The site on this Bacillales NUDIX hydrolase combines an exposed strand with a neighbouring loop. The strand offers backbone groups for hydrogen bonding, but water can satisfy those too, so a small binder must also fit a surface where aromatic, aliphatic and charged side chains lie close together. Nothing here is measured in a lab: the structures are predicted, and each effect is judged by how the computed interface scores.

Target sequence: MLNNSRSLYGTIWNKGGLLLTAIINKNGYELIECISLNEHELINYEPLAGSYAVVRYDGNYLICFNTWRKQWEVPAGGRNDNEMAKECAIRELFEETAQVVQDMDFKGLLKVGKPDGTIKYNPIFYTELDYIVPFKNNNETDRILFWNLTEDVGYIDEVDEAVLKWCKSIS

Starting 67-residue minibinder: MKIKKYKDGYQILADNGEIWWVNNFEQLAEVAKEFGYNKVTPEMLAGIDFSERSPEDTDDDWYELEQ

Modelled complex:
Amino acid sequence: MLNNSRSLYGTIWNKGGLLLTAIINKNGYELIECISLNEHELINYEPLAGSYAVVRYDGNYLICFNTWRKQWEVPAGGRNDNEMAKECAIRELFEETAQVVQDMDFKGLLKVGKPDGTIKYNPIFYTELDYIVPFKNNNETDRILFWNLTEDVGYIDEVDEAVLKWCKSIS
Amino acid sequence: MKIKKYKDGYQILADNGEIWWVNNFEQLAEVAKEFGYNKVTPEMLAGIDFSERSPEDTDDDWYELEQ
């Protein structure tokens, strides 16, 4: 161990792509773990929070800029009444980026520590786009980018960045 | 920097690959300035309207700004 309780490396990865170091965003949400599992196991995790829509096009990952929080984010949000986790991911993708898909693959769960000390789980869905459609106005985001995960884009939510890196590591 | 004009705003393809939407010319000029394009005027864009075109007809109709 090099010299103190703070990580000198920032993030420690095992060869299987598991995230081993806690990541905390500016609002106090901590990514505790990225969990690979089969979609039918999803019912074993409570409480389920909003879904993530991870989208890749031409080798790059879709992010959108939230004008309220003034940061880059992965398309994501909470379920409407009677909405399943996959439907939520598809709808949030459309609402925040204008991109339309008919289906997405379940990748796993984020285990997230909230500022109040409680736990939530966010389902992660994935797809590849063959084409993109024109981006249009919405009430949350004003720009999108297909990001290579390495160029400096300014501020991106640390949890969201870690989700993308995890998805890339298991691809 | 490339621009598509619509009835209700503009889509911008920025030099860094970002795709923006802005609601009016003033916002477009602000974004353009961030990328070093300081000579944008409403007259440059006055005759261009892509908002009524079919999606399959719009592939290469970007207006390219000069720095």

In the starting model, the binder's third strand pairs with the target through backbone hydrogen bonds, from I19 to target I144 and from W21 to target D142. Along that strand, E18 rests against target W72 and L145, I19 against target I144, W20 against target R143, and W21 against target F135, K136 and N137. From the second strand, Q11 lies on target P134 and hydrogen-bonds to the backbone of target F135. This design is the initial reference. All substitutions are in the binder, and each mutant is made from, and compared with, the current reference.

G17Q/E30D/M44E scores above the reference. Position 17, on the third strand, only grazes target I144 and L145 as either glycine or glutamine, and helix positions 30 and 44 have no lasting target contact before or after. The contacts do not explain the gain, though glutamine generally suits a strand better than glycine. This mutant becomes the reference, carrying all three substitutions forward.

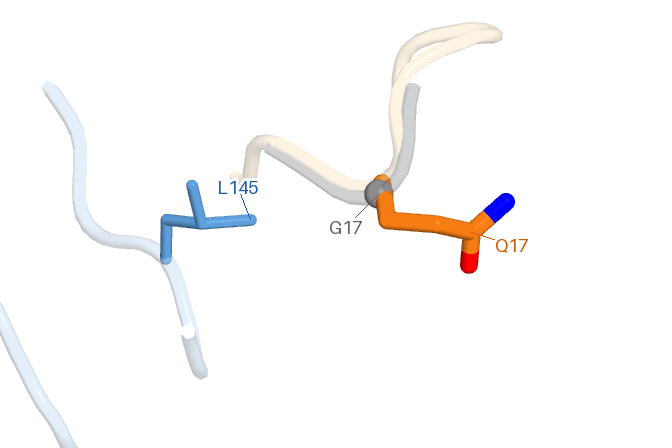
G17Q near target L145, with the old side chain gray, the new one orange and target residues blue. These views use one predicted model apiece and draw its polar contacts as dashes; the discussion ignores those that don't recur across predictions.

With D8Q/W20D/W21F, the modelled interface deteriorates sharply, and the binder can no longer be placed reliably. In the reference, loop residue D8 forms a salt bridge with target K136, which neutral glutamine cannot reproduce. Aspartate lacks the broad face that W20 lays against target R143, and phenylalanine offers the target loop a smaller ring than W21 does. Any of these could contribute.

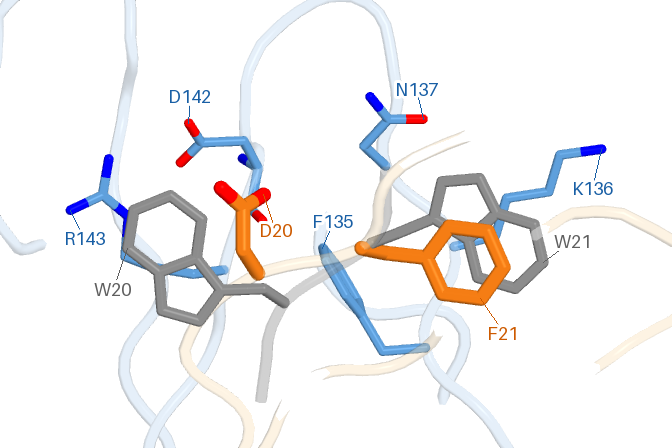
W21F and W20D overlaid on the reference pose, with target F135, K136, N137, D142 and R143.

D8Q/Q17W/E18R scores far below the reference, and its binding mode is uncertain. Besides removing the charge that pairs with target K136, it puts a bulky ring at the marginal position 17 and reverses the charge at 18, beside target W72 and L145. Arginine might be unwelcome so near target R143.

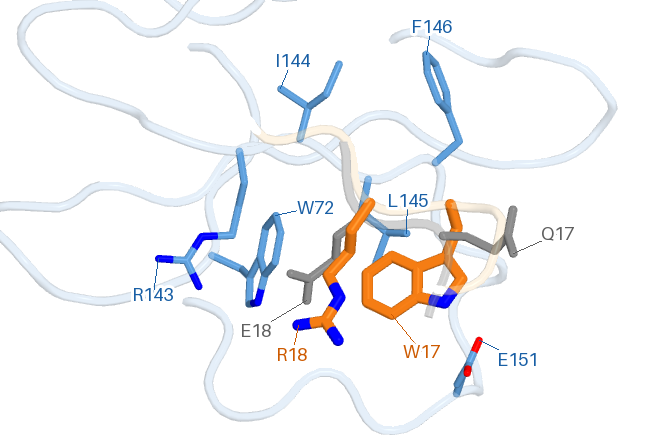
Q17W and E18R overlaid on the reference pose, with target W72, R143, I144, L145, F146 and E151.

D8E/Q11V/W20E also falls far below, with no dependable placement. Glutamate keeps the charge at position 8 but lengthens its reach, and valine cannot make the side-chain hydrogen bond from Q11 to target F135. An acid at 20 could in principle pair with target R143, but in this combination it does not make up for what is removed.

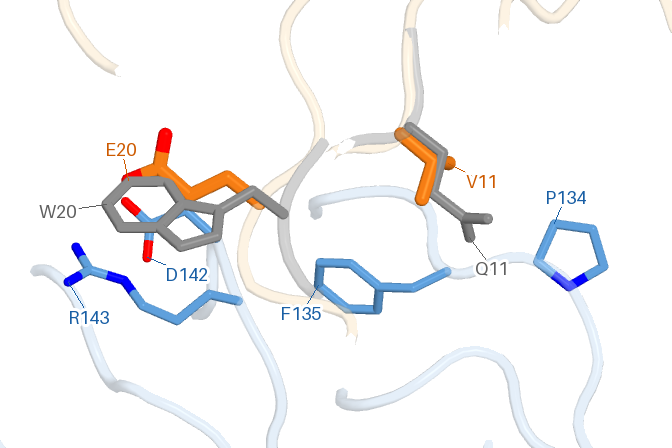
Q11V and W20E overlaid on the reference pose, with target P134, F135, D142 and R143.

For Y6K/I19T/W21L, the modelled interface deteriorates severely and the docking becomes ambiguous. In the reference, Y6 on the first strand leans on target P134, I19 on target I144, and W21 on target F135 through N137. Each replacement is smaller or more polar, so a loss of buried nonpolar surface is a plausible cause.

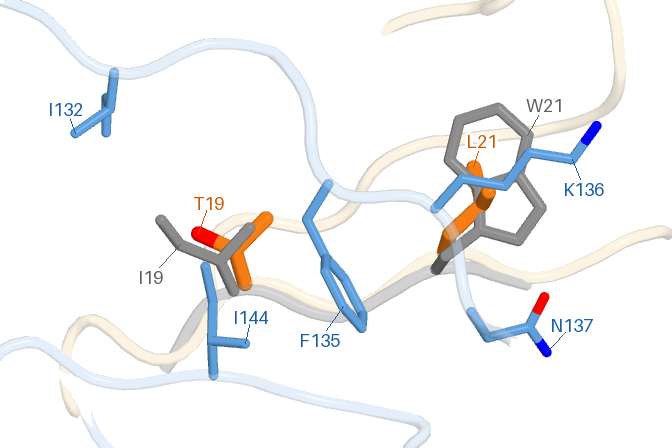
I19T and W21L overlaid on the reference pose, with target I132, F135, K136, N137 and I144.

D8Q/W21L scores far below the reference and leaves the binder's position unresolved. Both original residues meet target K136, D8 by charge and W21 by close contact. Altering just this pair is enough to unsettle the model, which suggests that the lysine's surroundings matter, although the two effects cannot be separated.

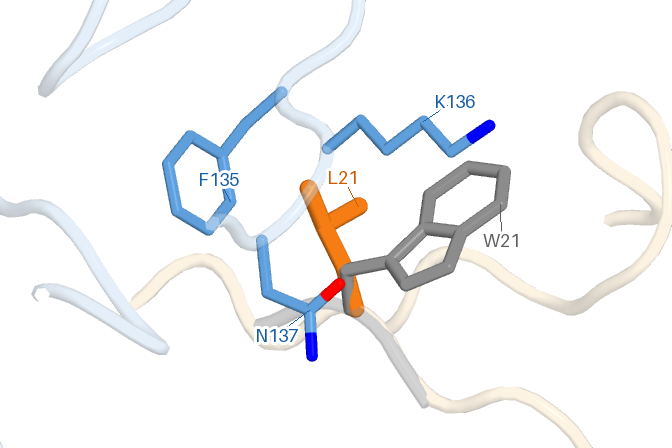
W21L overlaid on the reference pose, with target F135, K136 and N137.

E18R/W21Y brings another large deterioration, again without a trustworthy arrangement of the chains. D8 is retained here, so keeping that acid is not sufficient. Tyrosine is aromatic but may cover target F135 through N137 less fully than tryptophan, and the charge reversal beside target W72 could equally be responsible.

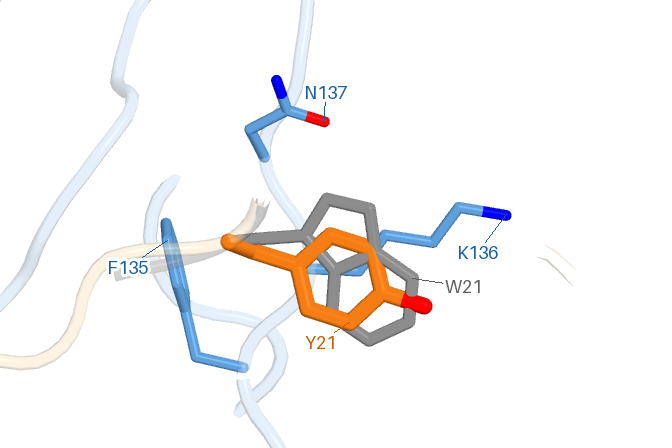
W21Y overlaid on the reference pose, with target F135, K136 and N137.

With Q17A/S51V, the modelled interface improves. Alanine skims target I144 and L145 as glutamine did, and loop position 51 stays off the target. The contacts change elsewhere: binder D57 gains a backbone hydrogen bond with target I132 and settles against target P134, while E18 loses touch with target L145. The substitutions may act indirectly, letting the binder's loop form a second anchor. Both are kept, and this mutant is the new reference.

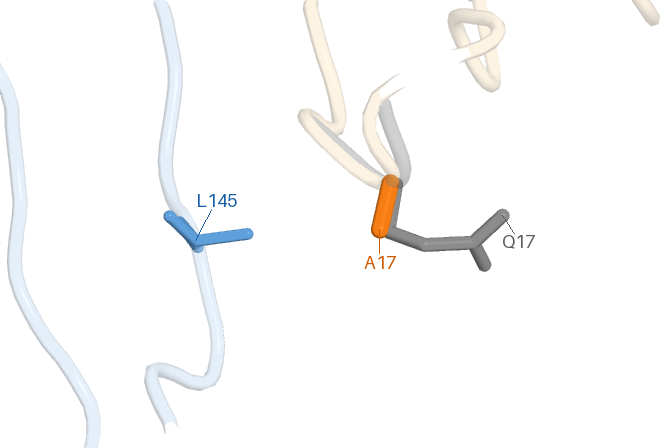
Q17A beside target L145.

Q11L/I19A scores far below this reference, and no reliable complex emerges. Leucine is close to glutamine in size but has no amide to offer the backbone of target F135. Alanine could still pair through its backbone with target I144, but it lacks most of the side chain that covered that residue.

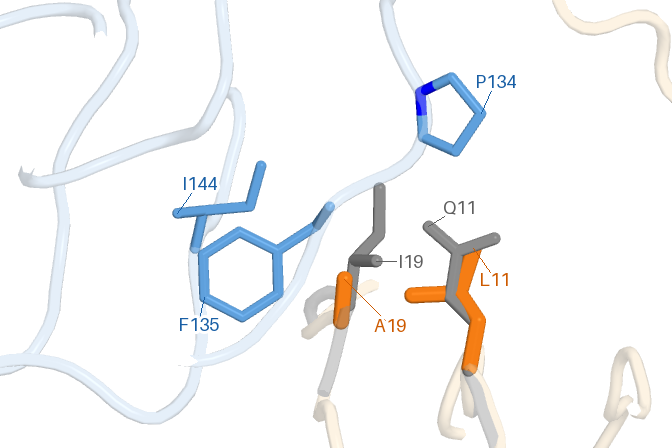
I19A and Q11L overlaid on the reference pose, with target P134, F135 and I144.

P55W/D57F scores below the reference. P55 brushes target Y131 through P134, and the much larger tryptophan makes only glancing contact with target I132 through P134. F57 keeps the backbone bond to target I132 but lies against target I132 and V133 instead of P134. Added aromatic surface apparently does not compensate for the altered fit of this loop.

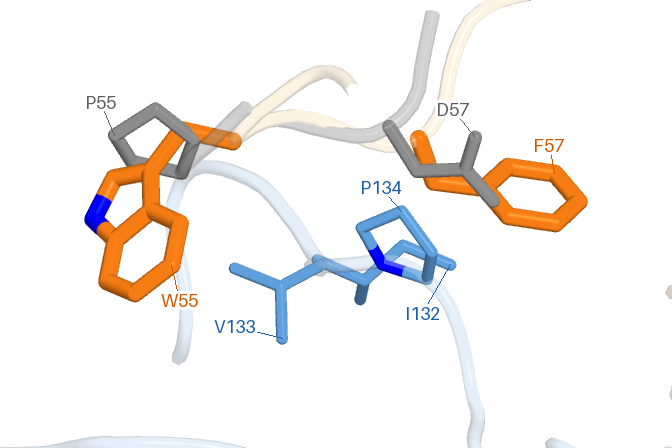
D57F and P55W with target I132, V133 and P134.

On E18I/R53D, the modelled interface deteriorates greatly, leaving the binder without a settled location. Branched isoleucine replaces the flexible, charged side chain that rests on target W72. Loop residue R53 has only slight contact with target P134 and K136, but reversing its charge could disturb an already acidic binder loop.

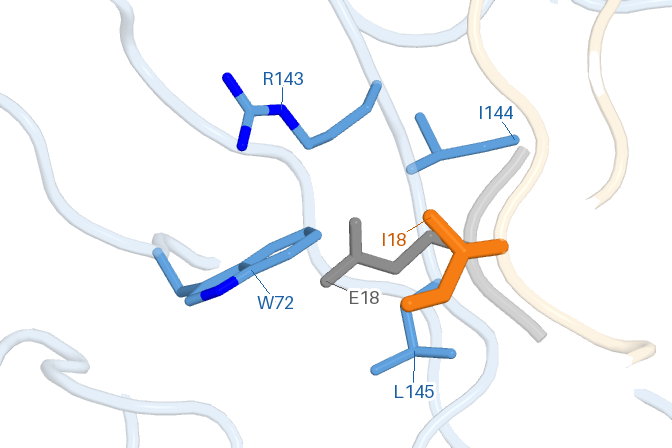
E18I overlaid on the reference pose, with target W72, R143, I144 and L145.

E56D/D57P lands far below the reference. E56 had rested on target Y131, and D57 had engaged target I132 and P134; neither replacement holds any steady contact. Proline has no backbone NH and restricts the chain's conformation, while aspartate is one methylene shorter than glutamate. Either could release this part of the loop.

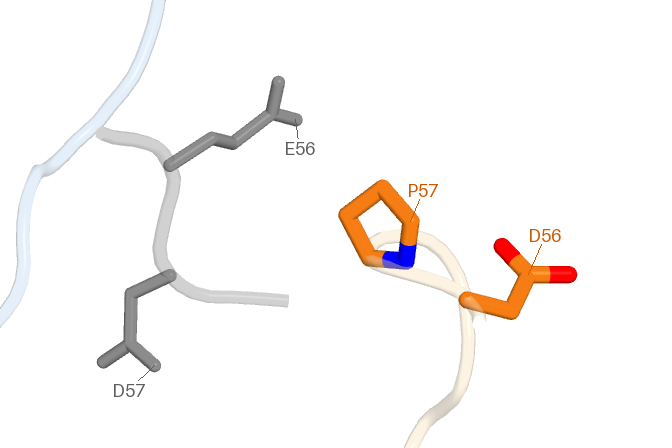
D57P and E56D with the reference binder overlaid on the new pose, where no target residue is near enough to draw.

M1V/E52F/E56D likewise scores far below. Positions 1 and 52 stay clear of the target in both designs. D56 again lacks the contact with target Y131, and the backbone bond from D57 to target I132 disappears even though D57 is unchanged. The recurrence suggests that glutamate's length helps seat the loop, although E56D is not tested alone.

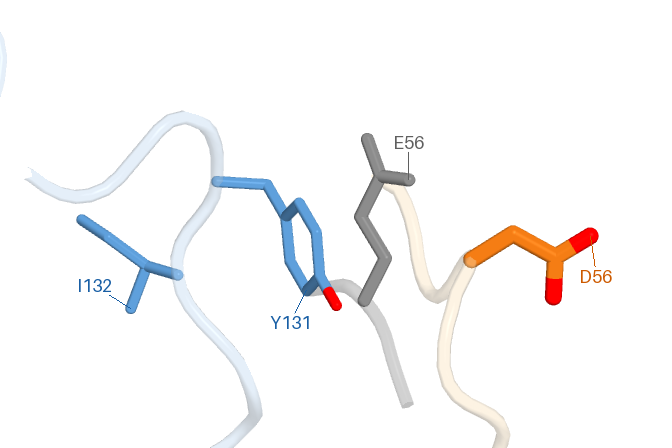
E56D with target Y131 and I132.

The modelled interface deteriorates heavily with D8S/A17S. Serine at 17 keeps the same light touch on target I144 and L145, whereas serine at 8 loses the salt bridge to target K136 and gains nothing in its place. The lost charge pair is the likelier explanation, since it is the evident change in contacts.

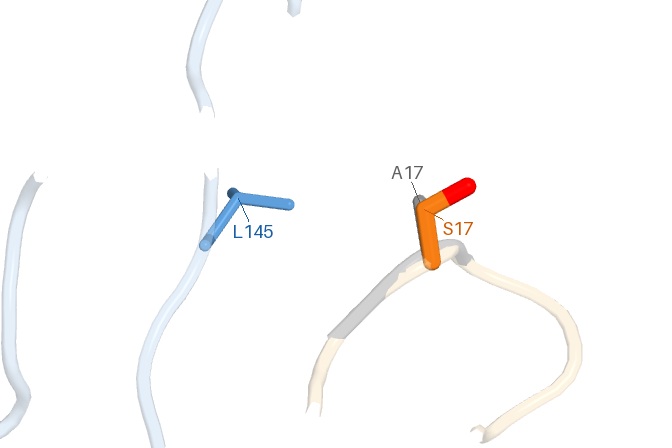
A17S beside target L145.

E18M/I19L scores far below the reference. The binder adopts a different pose: M18 leaves target W72 for target L145, W147, N148 and E151, and L19 pairs its backbone with target F146 instead of I144, its side chain meeting target Y57, I132 and F146. These mild-looking substitutions shift the strand pairing, suggesting that the original side chains help set its register.

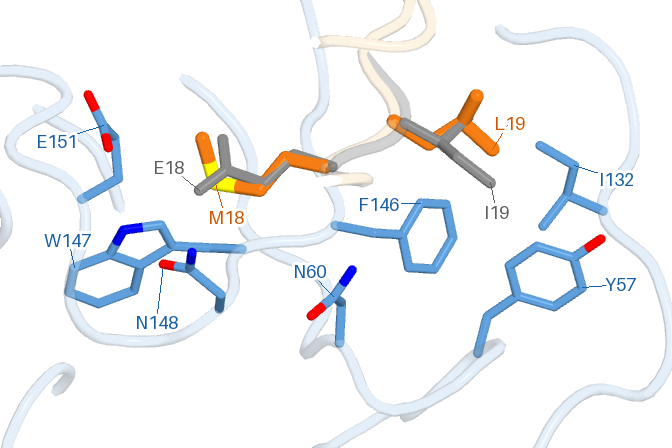
E18M and I19L with the reference binder overlaid on the new pose, showing target Y57, N60, I132, F146, W147, N148 and E151.

For E18D/D57L, the score drops far below the reference and the model cannot place the binder with confidence. Aspartate preserves the charge at 18 but may be too short to lie along target W72. Leucine puts a nonpolar group where D57 met target P134, so two separate parts of the interface are altered at once.

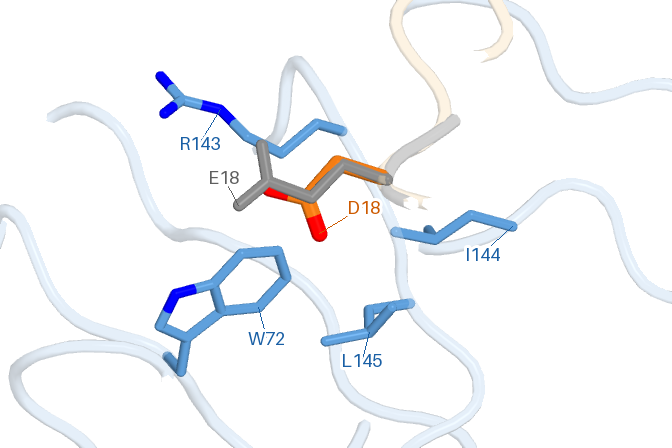
E18D overlaid on the reference pose, with target W72, R143, I144 and L145.

I19V/R53A makes the modelled interface deteriorate. Valine keeps the backbone bond to target I144 but, one carbon smaller, loses the side-chain contact with it. A53 gives up arginine's faint contact with target P134 and K136, and binder D57 picks up contact with target I132. Strand pairing survives, so thinner side-chain contact may account for the decline.

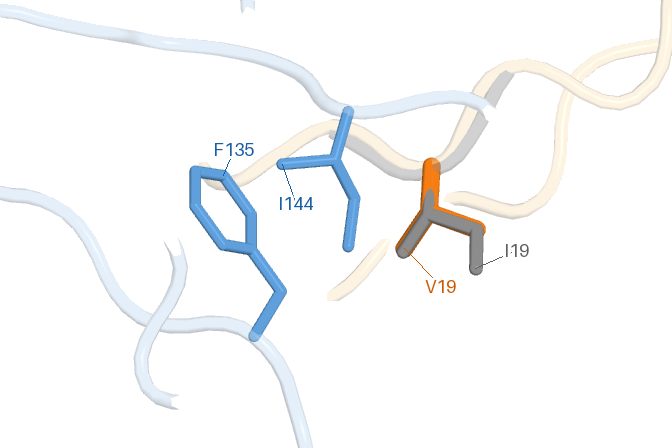
I19V with target F135 and I144.

E56N/D57Y scores below the reference. Asparagine only brushes target Y131 and I132, where glutamate sat firmly against Y131. Tyrosine keeps the backbone bond to target I132 and leans on that residue, but loses target P134, as phenylalanine did. Retaining the backbone bond may be why both aromatic mutants decline less than those in which it is lost.

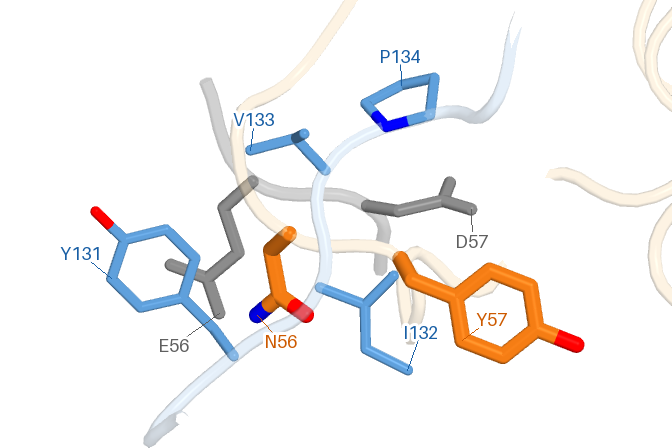
D57Y and E56N with target Y131, I132, V133 and P134.

With Q11M/E18I/D57E, the modelled interface deteriorates markedly, and the placement is again unreliable. Methionine cannot reproduce the hydrogen bond to target F135, isoleucine changes the shape facing target W72, and glutamate lengthens the side chain beside target P134. No single substitution can be blamed.

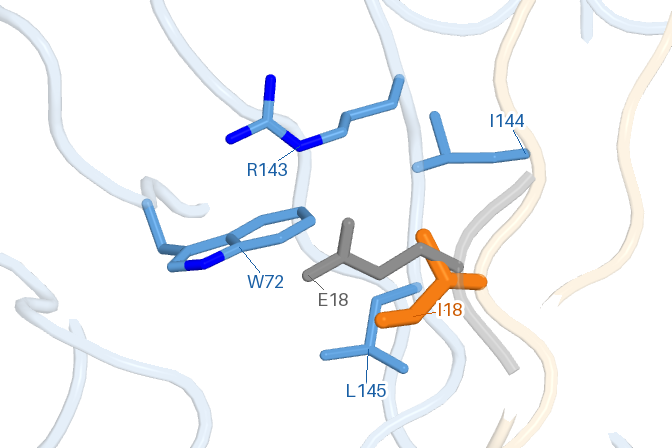
E18I with target W72, R143, I144 and L145.

The best design overall is the Q17A/S51V mutant, which differs from the start by G17A/E30D/M44E/S51V. It scores far above the starting design, and its interface is predicted with confidence.

Final sequence: MKIKKYKDGYQILADNAEIWWVNNFEQLADVAKEFGYNKVTPEELAGIDFVERSPEDTDDDWYELEQ

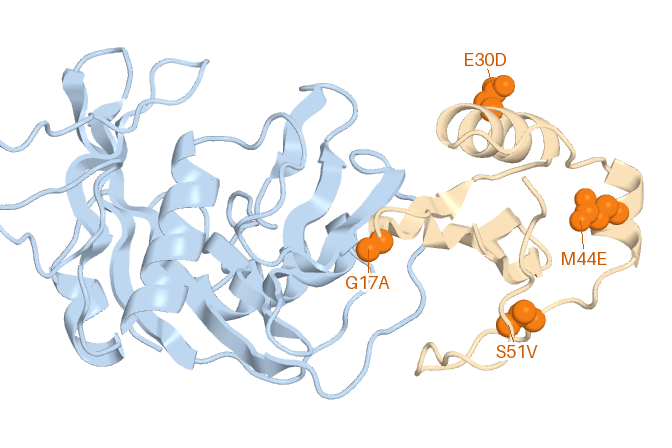
The whole final complex, with the target pale blue, the binder pale orange and side chains that differ from the start as orange spheres.

Because every mutant combines substitutions, the preferences at individual positions are inferences. The predictions favor a binder strand paired with target D142 and I144, with isoleucine at 19 to cover target I144, tryptophan at 20 against target R143, tryptophan at 21 across target F135 through N137, and glutamate at 18 along target W72. Beside that strand, they favor aspartate at 8 for the salt bridge to target K136 and glutamine at 11 for the hydrogen bond to the backbone of target F135. A second anchor comes from the binder's loop, with glutamate at 56 on target Y131 and a compact aspartate at 57 that meets target P134 while its backbone bonds to target I132.

The predictions argue against shrinking the strand's large side chains, neutralizing position 8, replacing the amide at 11 with a nonpolar group, shortening the acid at 56, or putting proline or an aromatic ring at 57. Even conservative swaps at contact positions appear only in mutants that score lower. The computed gains come from substitutions at the margin of the interface or away from it, with the main contacting side chains left in place.